How can a small protein cover an oily patch while also satisfying the charges around it? That is the problem at this mostly helical site on restriction endonuclease subunit S from Streptomyces, where leucines and aromatic rings lie among arginines, aspartates and glutamates.

The target sequence is: MGETMTADVPARPLIPQPSPTVSALRQAVGKIMPASLPAFARELEQAVDEAMDPARQVAEFGPLWRFTTRWAVYVQIQRQPQVAARFRELEDLAAELDDREQIFTVTSELGHILDDAFEAIGLRKP

The starting design, a 65-residue minibinder with three helices, is: MYSSFEDYFELYVEALKEAKKGSEDARRAALLRFIGVYALVRAKFKENPDLTKDEILELISEARS

Computed backbone of the complex, before any changes:
């Protein structure tokens, strides 16, 4: 009963948690989800252009902070295959449900997964 | 704070339904946009834990623009 389960399961993270730098995040994306590299590159270019705009440089949580934070969270979920699969399953379920209580239960679990990812990356400082 | 953000999760579910008609790129874009808004709200709430529901909703509105 027990031994076969261990052989099937440990959804070890695909990579260690990267530091929240552009360089480390790009390497992480390239390793675990290379199809996302074009989107990563486009969003980085947009964040850099926005950060260089004098009209936007007064924002406390600027475009580069928002870029690195969202991609760090996304990588944190995607590097854990069971978490990523569960997150996708919950999204699909939420999109199909009609009952408010069931939708609330599902979105609460989505929020929990996101909160765990945010806690793991620890970003708060602009 | 979570109950105020519950309305935004409903908007994410609506955005997700639309993105699922398209590509995986569209779906990822919808999720990353949502994560970005959530990140901002979390950061602001950490700075000021006394944020009201109305202030949270205003942050969400500003982040989506």
């Amino acid at each position: 009963m027990g031994e076969t389960m261990t052989a099937d399961v440990p959804a070890r993270p695909l990579i260690p948690q990267p530091s929240p730098t552009v360089s480390a995040l790009r390497q992480a994306v390239g390793k675990i989800m290379p199809a996302s590299l074009p989107a990563f590159a486009r969003e980085l270019e947009q964040a850099v252009d926005e950060a260089m705009d004098p009209a936007r440089q007064v924002a406390e949580f600027g475009p580069l902070w928002r870029f690195t934070t969202r991609w760090a969270v996304y990588v944190q979920i995607q590097r854990q295959p069971q978490v990523a699969a569960r997150f996708r399953e919950l999204e699909d379920l939420a999109a199909e449900l009609d009952d408010r209580e069931q939708i609330f239960t599902v979105t609460s679990e989505l929020g929990h997964i996101l909160d765990d990812a945010f806690e793991a990356i620890g970003l708060r400082k602009p | 704070m979570y109950s105020s953000f519950e309305d935004y999760f409903e908007l994410y579910v609506e955005a997700l339904k639309e993105a699922k008609k398209g590509s995986e790129d569209a779906r990822r874009a919808a999720l990353l946009r949502f994560i970005g808004v959530y990140a901002l709200v979390r950061a602001k709430f950490k700075e000021n834990p006394d944020l009201t529901k109305d202030e949270i909703l205003e942050l969400i509105s500003e982040a989506r623009s």

All structures and binding changes here come from a computer model's assessment of predicted interfaces, and none is measured. Each step makes mutations in the template, meaning the best binder so far. Residues belong to the binder unless marked as the target's.

## Step 1: Positions 9, 32 and 42

What do Phe9Arg, Leu32Ser and Arg42Met do together?

Result: Predicted affinity is far lower. Phe9, on helix 1, lies across target Thr107, Leu110, Gly111 and Leu114, of which arginine keeps only Thr107. On helix 2, Ser32 loses leucine's contact with target Trp71 and Tyr74, and Met42 gives up salt bridges to target Asp115 and Glu119. Any of these losses could contribute.

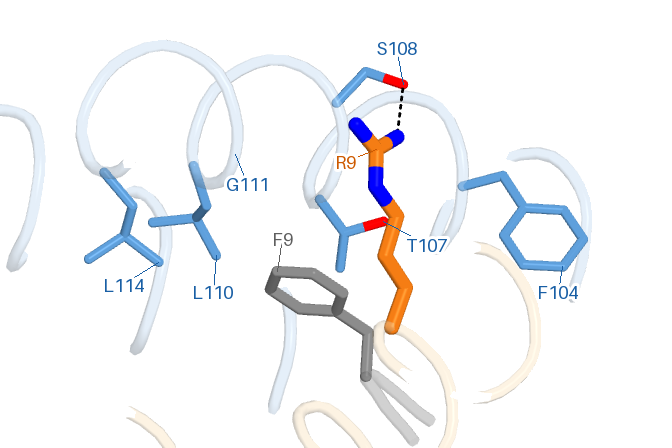
Phe9Arg near target Thr107, Leu110 and Leu114, with the old side chain gray, the new one orange and target residues blue. Only one of the repeated predictions is pictured each time, with dashes for its possible hydrogen bonds; the text counts only contacts that most of the models share.

## Step 2: Positions 2 and 28

How do Tyr2Arg and Arg28Glu affect binding?

Result: Predicted affinity is about the same, and the starting design remains the template. Either residue at position 2 only grazes target Ser108. Glu28 keeps the hydrogen bond to target Ser36, adds another to target Tyr74 and removes a positive charge near target Arg42, without evident net benefit.

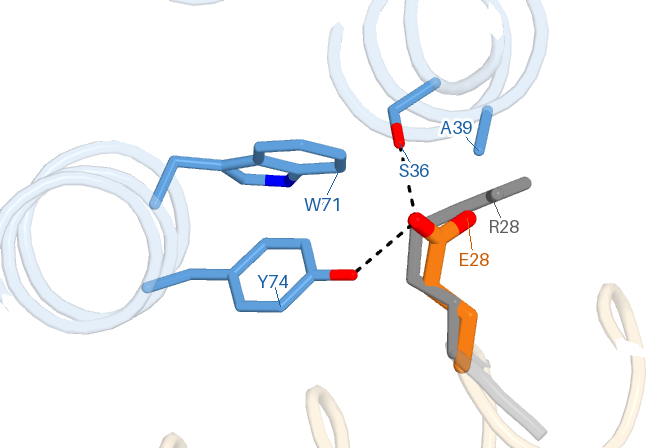
Arg28Glu beside target Ser36, Trp71 and Tyr74.

## Step 3: Positions 6, 25 and 36

What follows from Glu6Gln, Asp25Glu and Gly36Asp?

Result: The design is predicted to bind more tightly and becomes the template. Where glycine hardly reaches the target, Asp36 forms salt bridges with target Arg66 and Arg70. The longer Glu25 pairs with target Arg42, while Gln6 stays against target Phe104 and adds a hydrogen bond to target Thr107. Supplying acids to these arginines plausibly helps, though no mutation is tested alone.

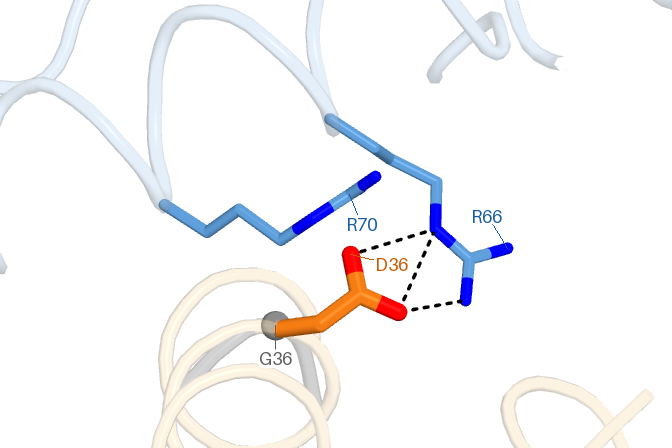
Gly36Asp with target Arg66 and Arg70.

## Step 4: Positions 42 and 62

How does the new template respond to Arg42Lys and Glu62Lys?

Result: Predicted affinity is higher, and both mutations join the template. Lys42 keeps the salt bridge to target Asp115 but loses arginine's contacts with target Phe118 and Glu119. Position 62, on helix 3, has no steady target contact before or after. Elsewhere, Tyr2 meets target Arg100 and Ser65 gains a backbone hydrogen bond with target Arg56, but contacts at the mutated positions do not explain the gain.

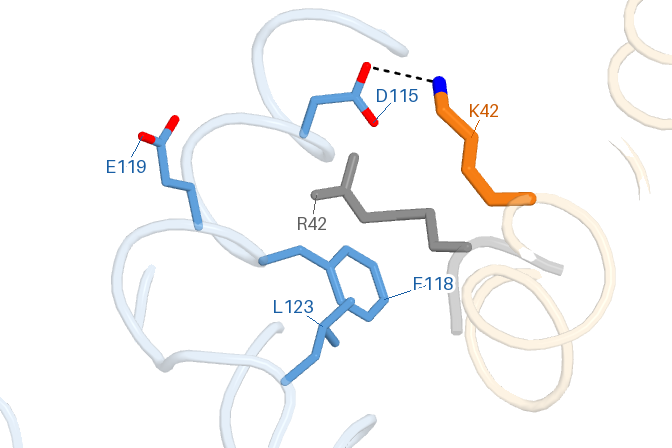
Arg42Lys near target Asp115, Phe118 and Glu119.

## Step 5: Positions 9 and 13

What happens with Phe9Gln and Val13His in helix 1?

Result: This variant is predicted to bind much more weakly. Gln9 hydrogen-bonds to target Thr107 and Ser108 but leaves target Leu110 and Gly111. His13 retains valine's contact with target Ala94 and adds hydrogen bonds to the target backbone. These polar bonds apparently cannot replace buried nonpolar surface.

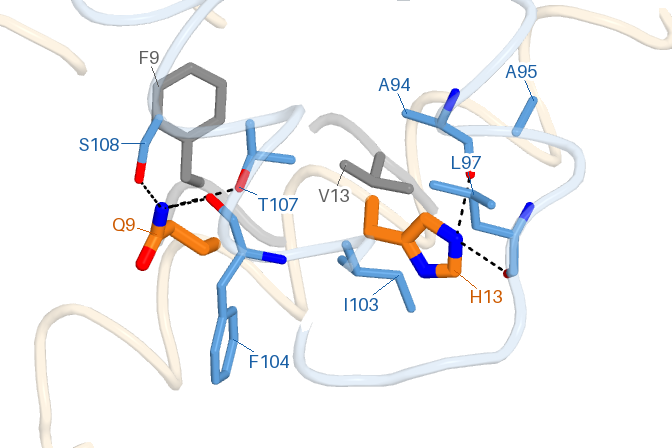
Phe9Gln and Val13His among target Ala94, Leu97, Thr107 and Ser108.

## Step 6: Positions 2, 9 and 63

What is the effect of Tyr2Arg, Phe9Leu and Ala63Val?

Result: The combination is expected to hurt binding. Leu9 is hydrophobic but misses target Leu110. Arg2 trades tyrosine's contacts with target Arg100, Glu101 and Phe104 for likely repulsion from that arginine. Val63 touches target Arg66 without the former backbone hydrogen bond.

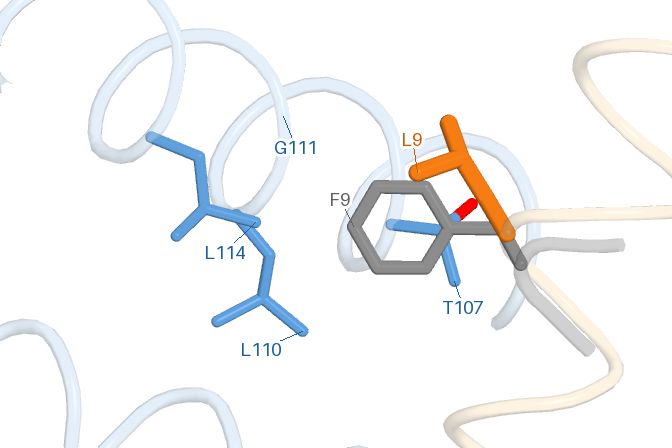
Phe9Leu with target Thr107, Leu110 and Gly111.

## Step 7: Positions 10, 17 and 35

How do Glu10Trp, Lys17Phe and Ile35Val fare?

Result: By the model, this design is much less likely to bind. In the template, Glu10 pairs with target Arg100, Lys17 rests on target Ala95, and Ile35 sits among target Arg70, Val73 and Leu114. The variant cannot be placed reliably on the target, so its contacts offer no explanation.

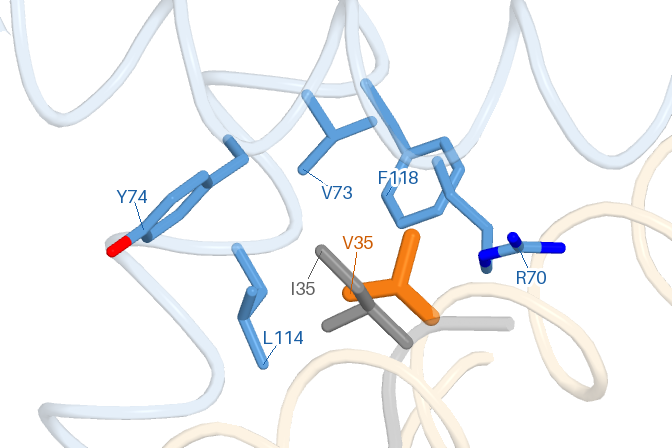
Ile35Val shown with target Arg70, Val73 and Leu114.

## Step 8: Positions 36, 63 and 65

What comes of Asp36Tyr, Ala63Asp and Ser65Trp?

Result: They are predicted to impair binding severely. Tyr36 lies against target Trp65, Arg66 and Arg70 but cannot form aspartate's salt bridges, which suggests that charge matters here. Asp63 preserves the backbone hydrogen bond with target Arg66, while the terminal Trp65 loses the one with target Arg56.

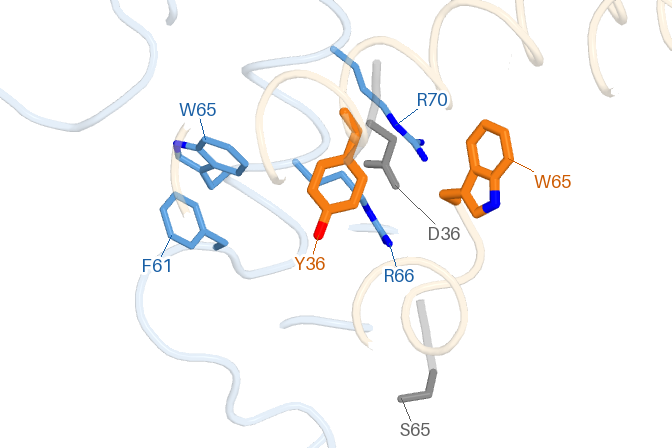
Asp36Tyr and Ser65Trp near target Trp65, Arg66 and Arg70.

## Step 9: Positions 9 and 27

Where do Phe9Asp and Arg27Lys take the design?

Result: Much weaker binding is predicted. Asp9 only brushes target Thr107, and a short, charged side chain probably suits the ring's former site poorly. Lys27 stays positive yet loses arginine's salt bridges to target Glu91 and Asp92, perhaps for lack of reach.

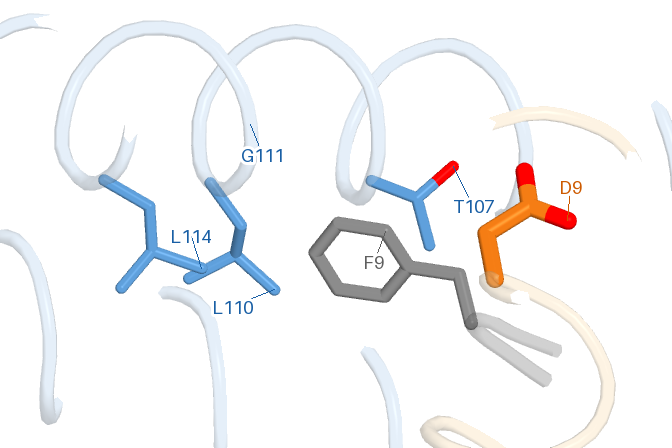
Phe9Asp beside target Thr107, Leu110 and Gly111.

## Step 10: Positions 31 and 63

What do Leu31Ala and Ala63Val change?

Result: Predicted affinity falls sharply. Leu31 nestles against target Tyr74 and Phe87, rings that alanine scarcely reaches, so the mutation probably leaves a gap. Val63 also loses the backbone hydrogen bond with target Arg66 and may share the blame.

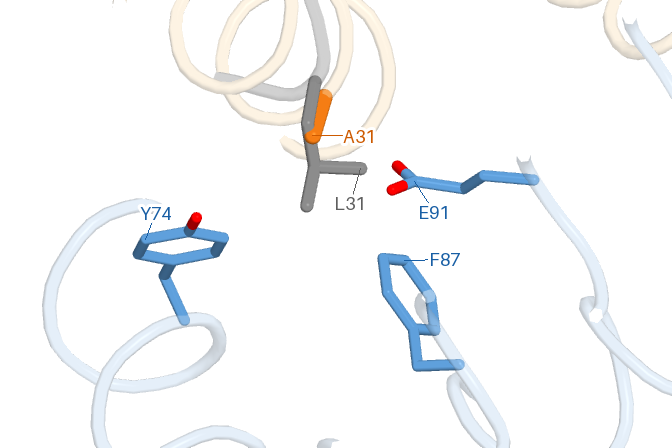
Leu31Ala with target Tyr74, Phe87 and Glu91.

## Step 11: Positions 32 and 40

How does helix 2 take Leu32Phe and Leu40Tyr?

Result: The variant is predicted to bind more weakly. The rings keep the leucines' partners: target Arg70, Trp71 and Tyr74 for position 32, and target Phe61 for position 40. Nearby, Arg28 loses its hydrogen bond to target Ser36 and pairs with target Glu43, close to the like-charged target Arg42. The extra bulk may disturb the surrounding fit.

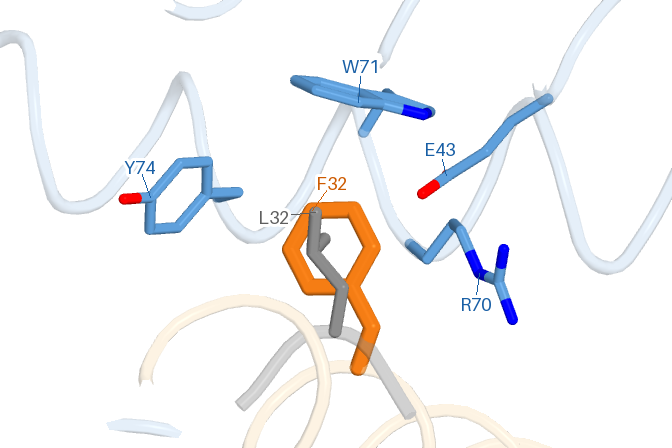
Leu32Phe among target Arg70, Trp71 and Tyr74.

## Step 12: Positions 9, 20 and 42

What happens when Phe9Leu accompanies Lys20His and Lys42Arg?

Result: Predicted affinity is lower. Leu9 again falls short of target Leu110, and His20 exchanges a salt bridge to target Glu96 for contact with target Ala95. Arg42 keeps the pairing with target Asp115 and regains target Phe118, apparently without offsetting those losses.

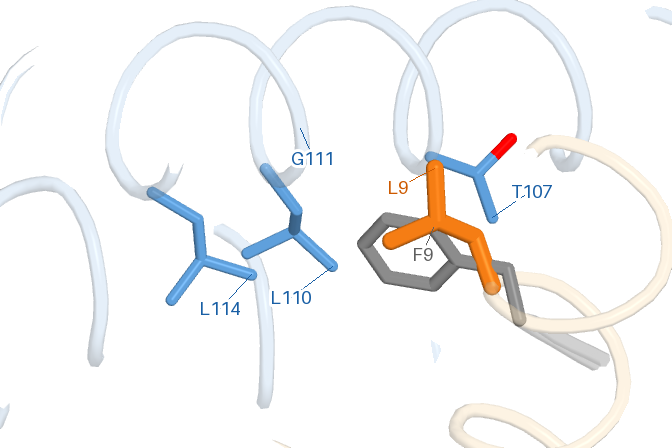
Phe9Leu near target Thr107, Leu110 and Leu114.

## Step 13: Positions 28, 34 and 36

How do Arg28Ala, Phe34Asp and Asp36Tyr compare with the template?

Result: They are expected to hurt binding greatly. Ala28 lets go of target Ser36 and Tyr74, and Asp34 loses the ring's hydrophobic contact with target Leu114. Tyr36 meets target Phe61, Trp65 and Arg66 but forfeits the salt bridges. The whole binder shifts, making the causes hard to separate.

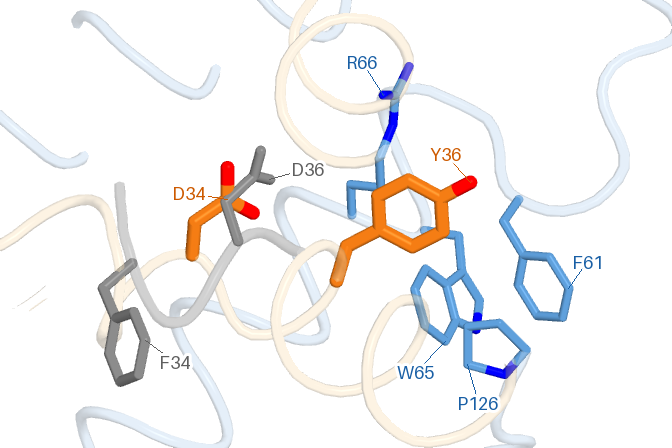
Asp36Tyr and Phe34Asp with target Phe61, Trp65 and Arg66, the old binder overlaid on the new pose.

## Step 14: Positions 2, 9 and 28

What do Tyr2Asn, Phe9Arg and Arg28Ile bring?

Result: The model makes this variant far less likely to bind. Asn2 has no steady contact where tyrosine meets target Arg100, Glu101 and Phe104, and Arg9 again retains only target Thr107. Ile28 stays against target Tyr74, but its side chain cannot hydrogen-bond to target Ser36. Removing both rings probably loosens the binder's N-terminal end.

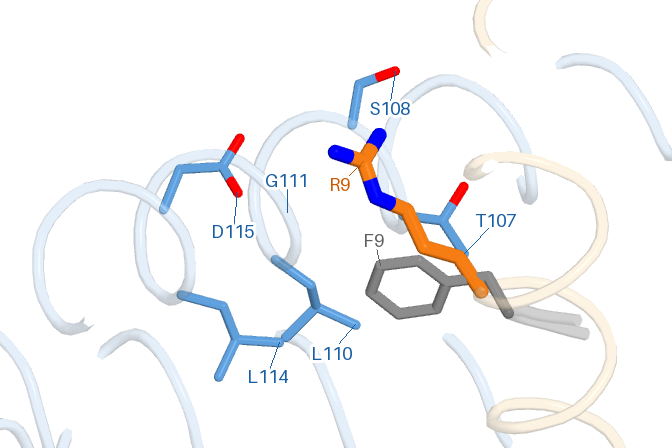
Phe9Arg alongside target Thr107, Leu110, Gly111 and Leu114.

## Step 15: Positions 6, 28 and 42

What is the outcome of Gln6Glu, Arg28Lys and Lys42Arg?

Result: Together they are predicted to impair binding. Glu6 swaps the hydrogen bond to target Thr107 for a salt bridge to target Arg100. Lys28 still reaches target Ser36 and Tyr74, and Arg42 adds a salt bridge to target Glu119. These contacts do not readily explain the decline, although Phe9 also slips off target Leu110.

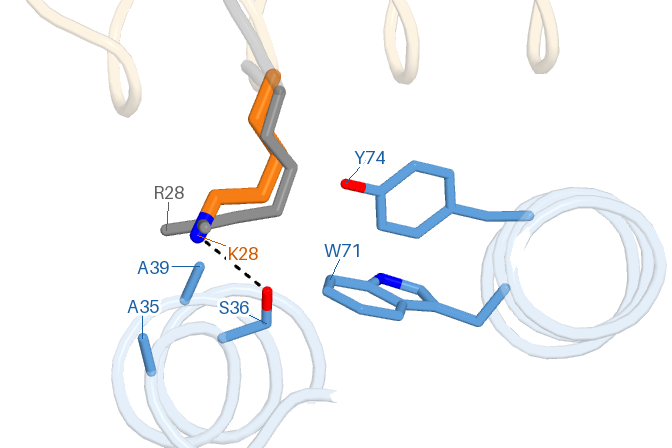
Arg28Lys near target Ser36, Trp71 and Tyr74.

## Step 16: Positions 6, 9 and 13

How does helix 1 respond to Gln6Arg, Phe9Trp and Val13Phe?

Result: Predicted affinity is much lower. Trp9 keeps phenylalanine's partners and adds target Leu114, while Phe13 adds target Leu110. However, Arg6 loses the hydrogen bond to target Thr107 and brings positive charge near target Arg100, whose salt bridge with binder Asp7 disappears. Repulsion or crowding may outweigh the added hydrophobic contact.

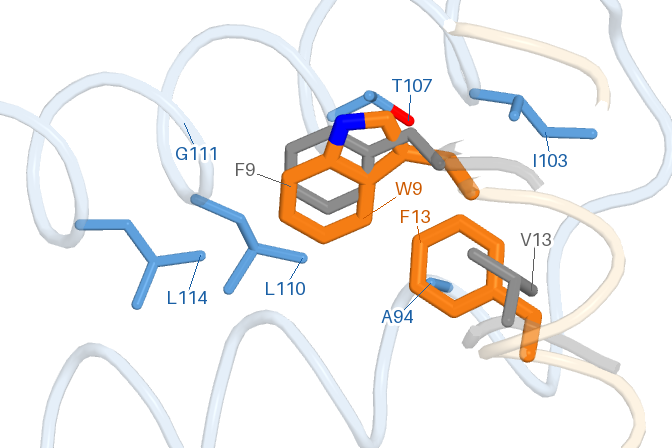
Phe9Trp and Val13Phe with target Ala94, Leu110 and Leu114.

## Step 17: Positions 10, 31 and 35

What follows from Glu10Asp, Leu31Ile and Ile35Tyr?

Result: The model predicts weaker binding. Asp10 keeps the salt bridge to target Arg100, but Ile31 loses target Tyr74 and Phe87. Tyr35 takes up those rings while leaving target Arg70 and Leu114. Side-chain shape, as well as hydrophobicity, seems to matter here.

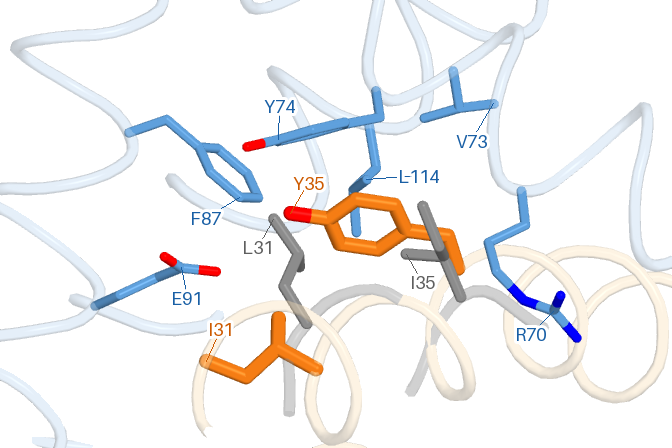
Ile35Tyr and Leu31Ile among target Val73, Tyr74, Phe87 and Leu114.

## Step 18: Positions 2, 38 and 39

How do Tyr2Asn, Tyr38Trp and Ala39Gly fare?

Result: This set is expected to hurt binding. Trp38 keeps target Phe118 but loses tyrosine's contact with target Leu114 and hydrogen bond to target Asp115. Without alanine's methyl group, Gly39 only skims target Trp65 and Phe118, and Asn2 again disengages. Each loss may play a part.

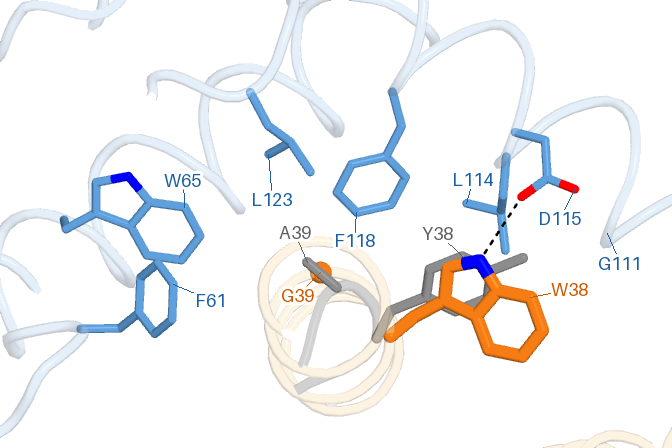
Tyr38Trp and Ala39Gly beside target Trp65, Leu114, Asp115 and Phe118.

## Step 19: Positions 37 and 59

What is the effect of Val37Ala and Leu59Phe?

Result: Predicted affinity is lower. Neither original residue has steady contact with the target, and Phe59 gains contact with target Phe61, so these contacts do not explain the outcome. Altered packing within the binder might, since Tyr2, Asp7 and Glu10 all lose interactions with target Arg100.

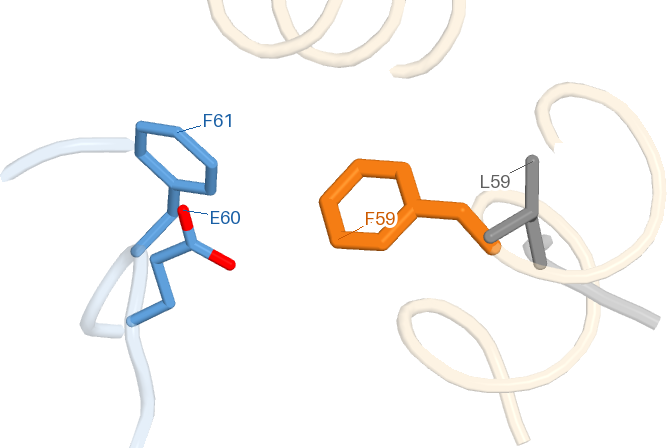
Leu59Phe near target Glu60 and Phe61.

## The resulting design

The best design is the template from step 4, which is predicted to bind more tightly than the start and has a confidently modelled interface. It carries Glu6Gln, Asp25Glu, Gly36Asp, Arg42Lys and Glu62Lys.

Its sequence is: MYSSFQDYFELYVEALKEAKKGSEEARRAALLRFIDVYALVKAKFKENPDLTKDEILELISKARS

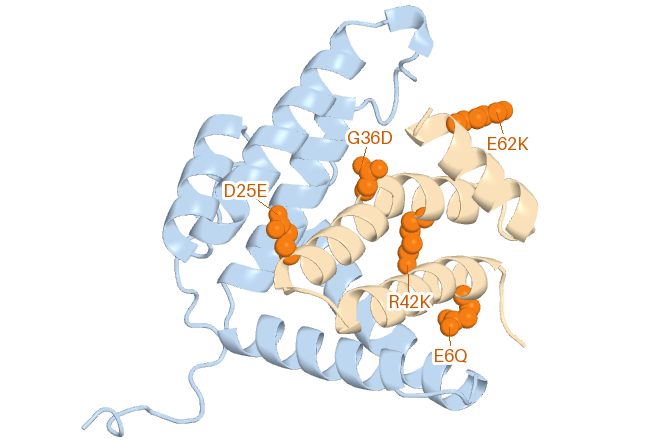
The final complex, with the target pale blue, the binder pale orange and side chains that differ from the start as orange spheres.

## What does this target want from a binder?

The predictions favor a closely fitted hydrophobic center on helices 1 and 2, though each position's role is inferred from combined mutations. Phe9 covers target Thr107, Leu110 and Gly111, and every variant replacing it fares worse. Aliphatic Leu31, Leu32 and Ile35 fit the surface around target Val73 and Tyr74. Phe34, Tyr38 and the small Ala39 cover target Leu114 and Phe118, with the tyrosine also hydrogen-bonding to target Asp115.

Around this center, the model favors matched charges: Asp36 for target Arg66 and Arg70, Asp7 and Glu10 for target Arg100, Arg27 for target Glu91 and Asp92, and Lys42 for target Asp115. Aromatic Tyr2 and neutral Gln6 sit against target Phe104.

The predictions argue against polar or charged residues at positions 9 and 34, a smaller side chain at 31, loss of the acid at 36, and positive charge near target Arg100. Larger rings and extra polar bonds bring no predicted gain in the variants that also give up established contacts.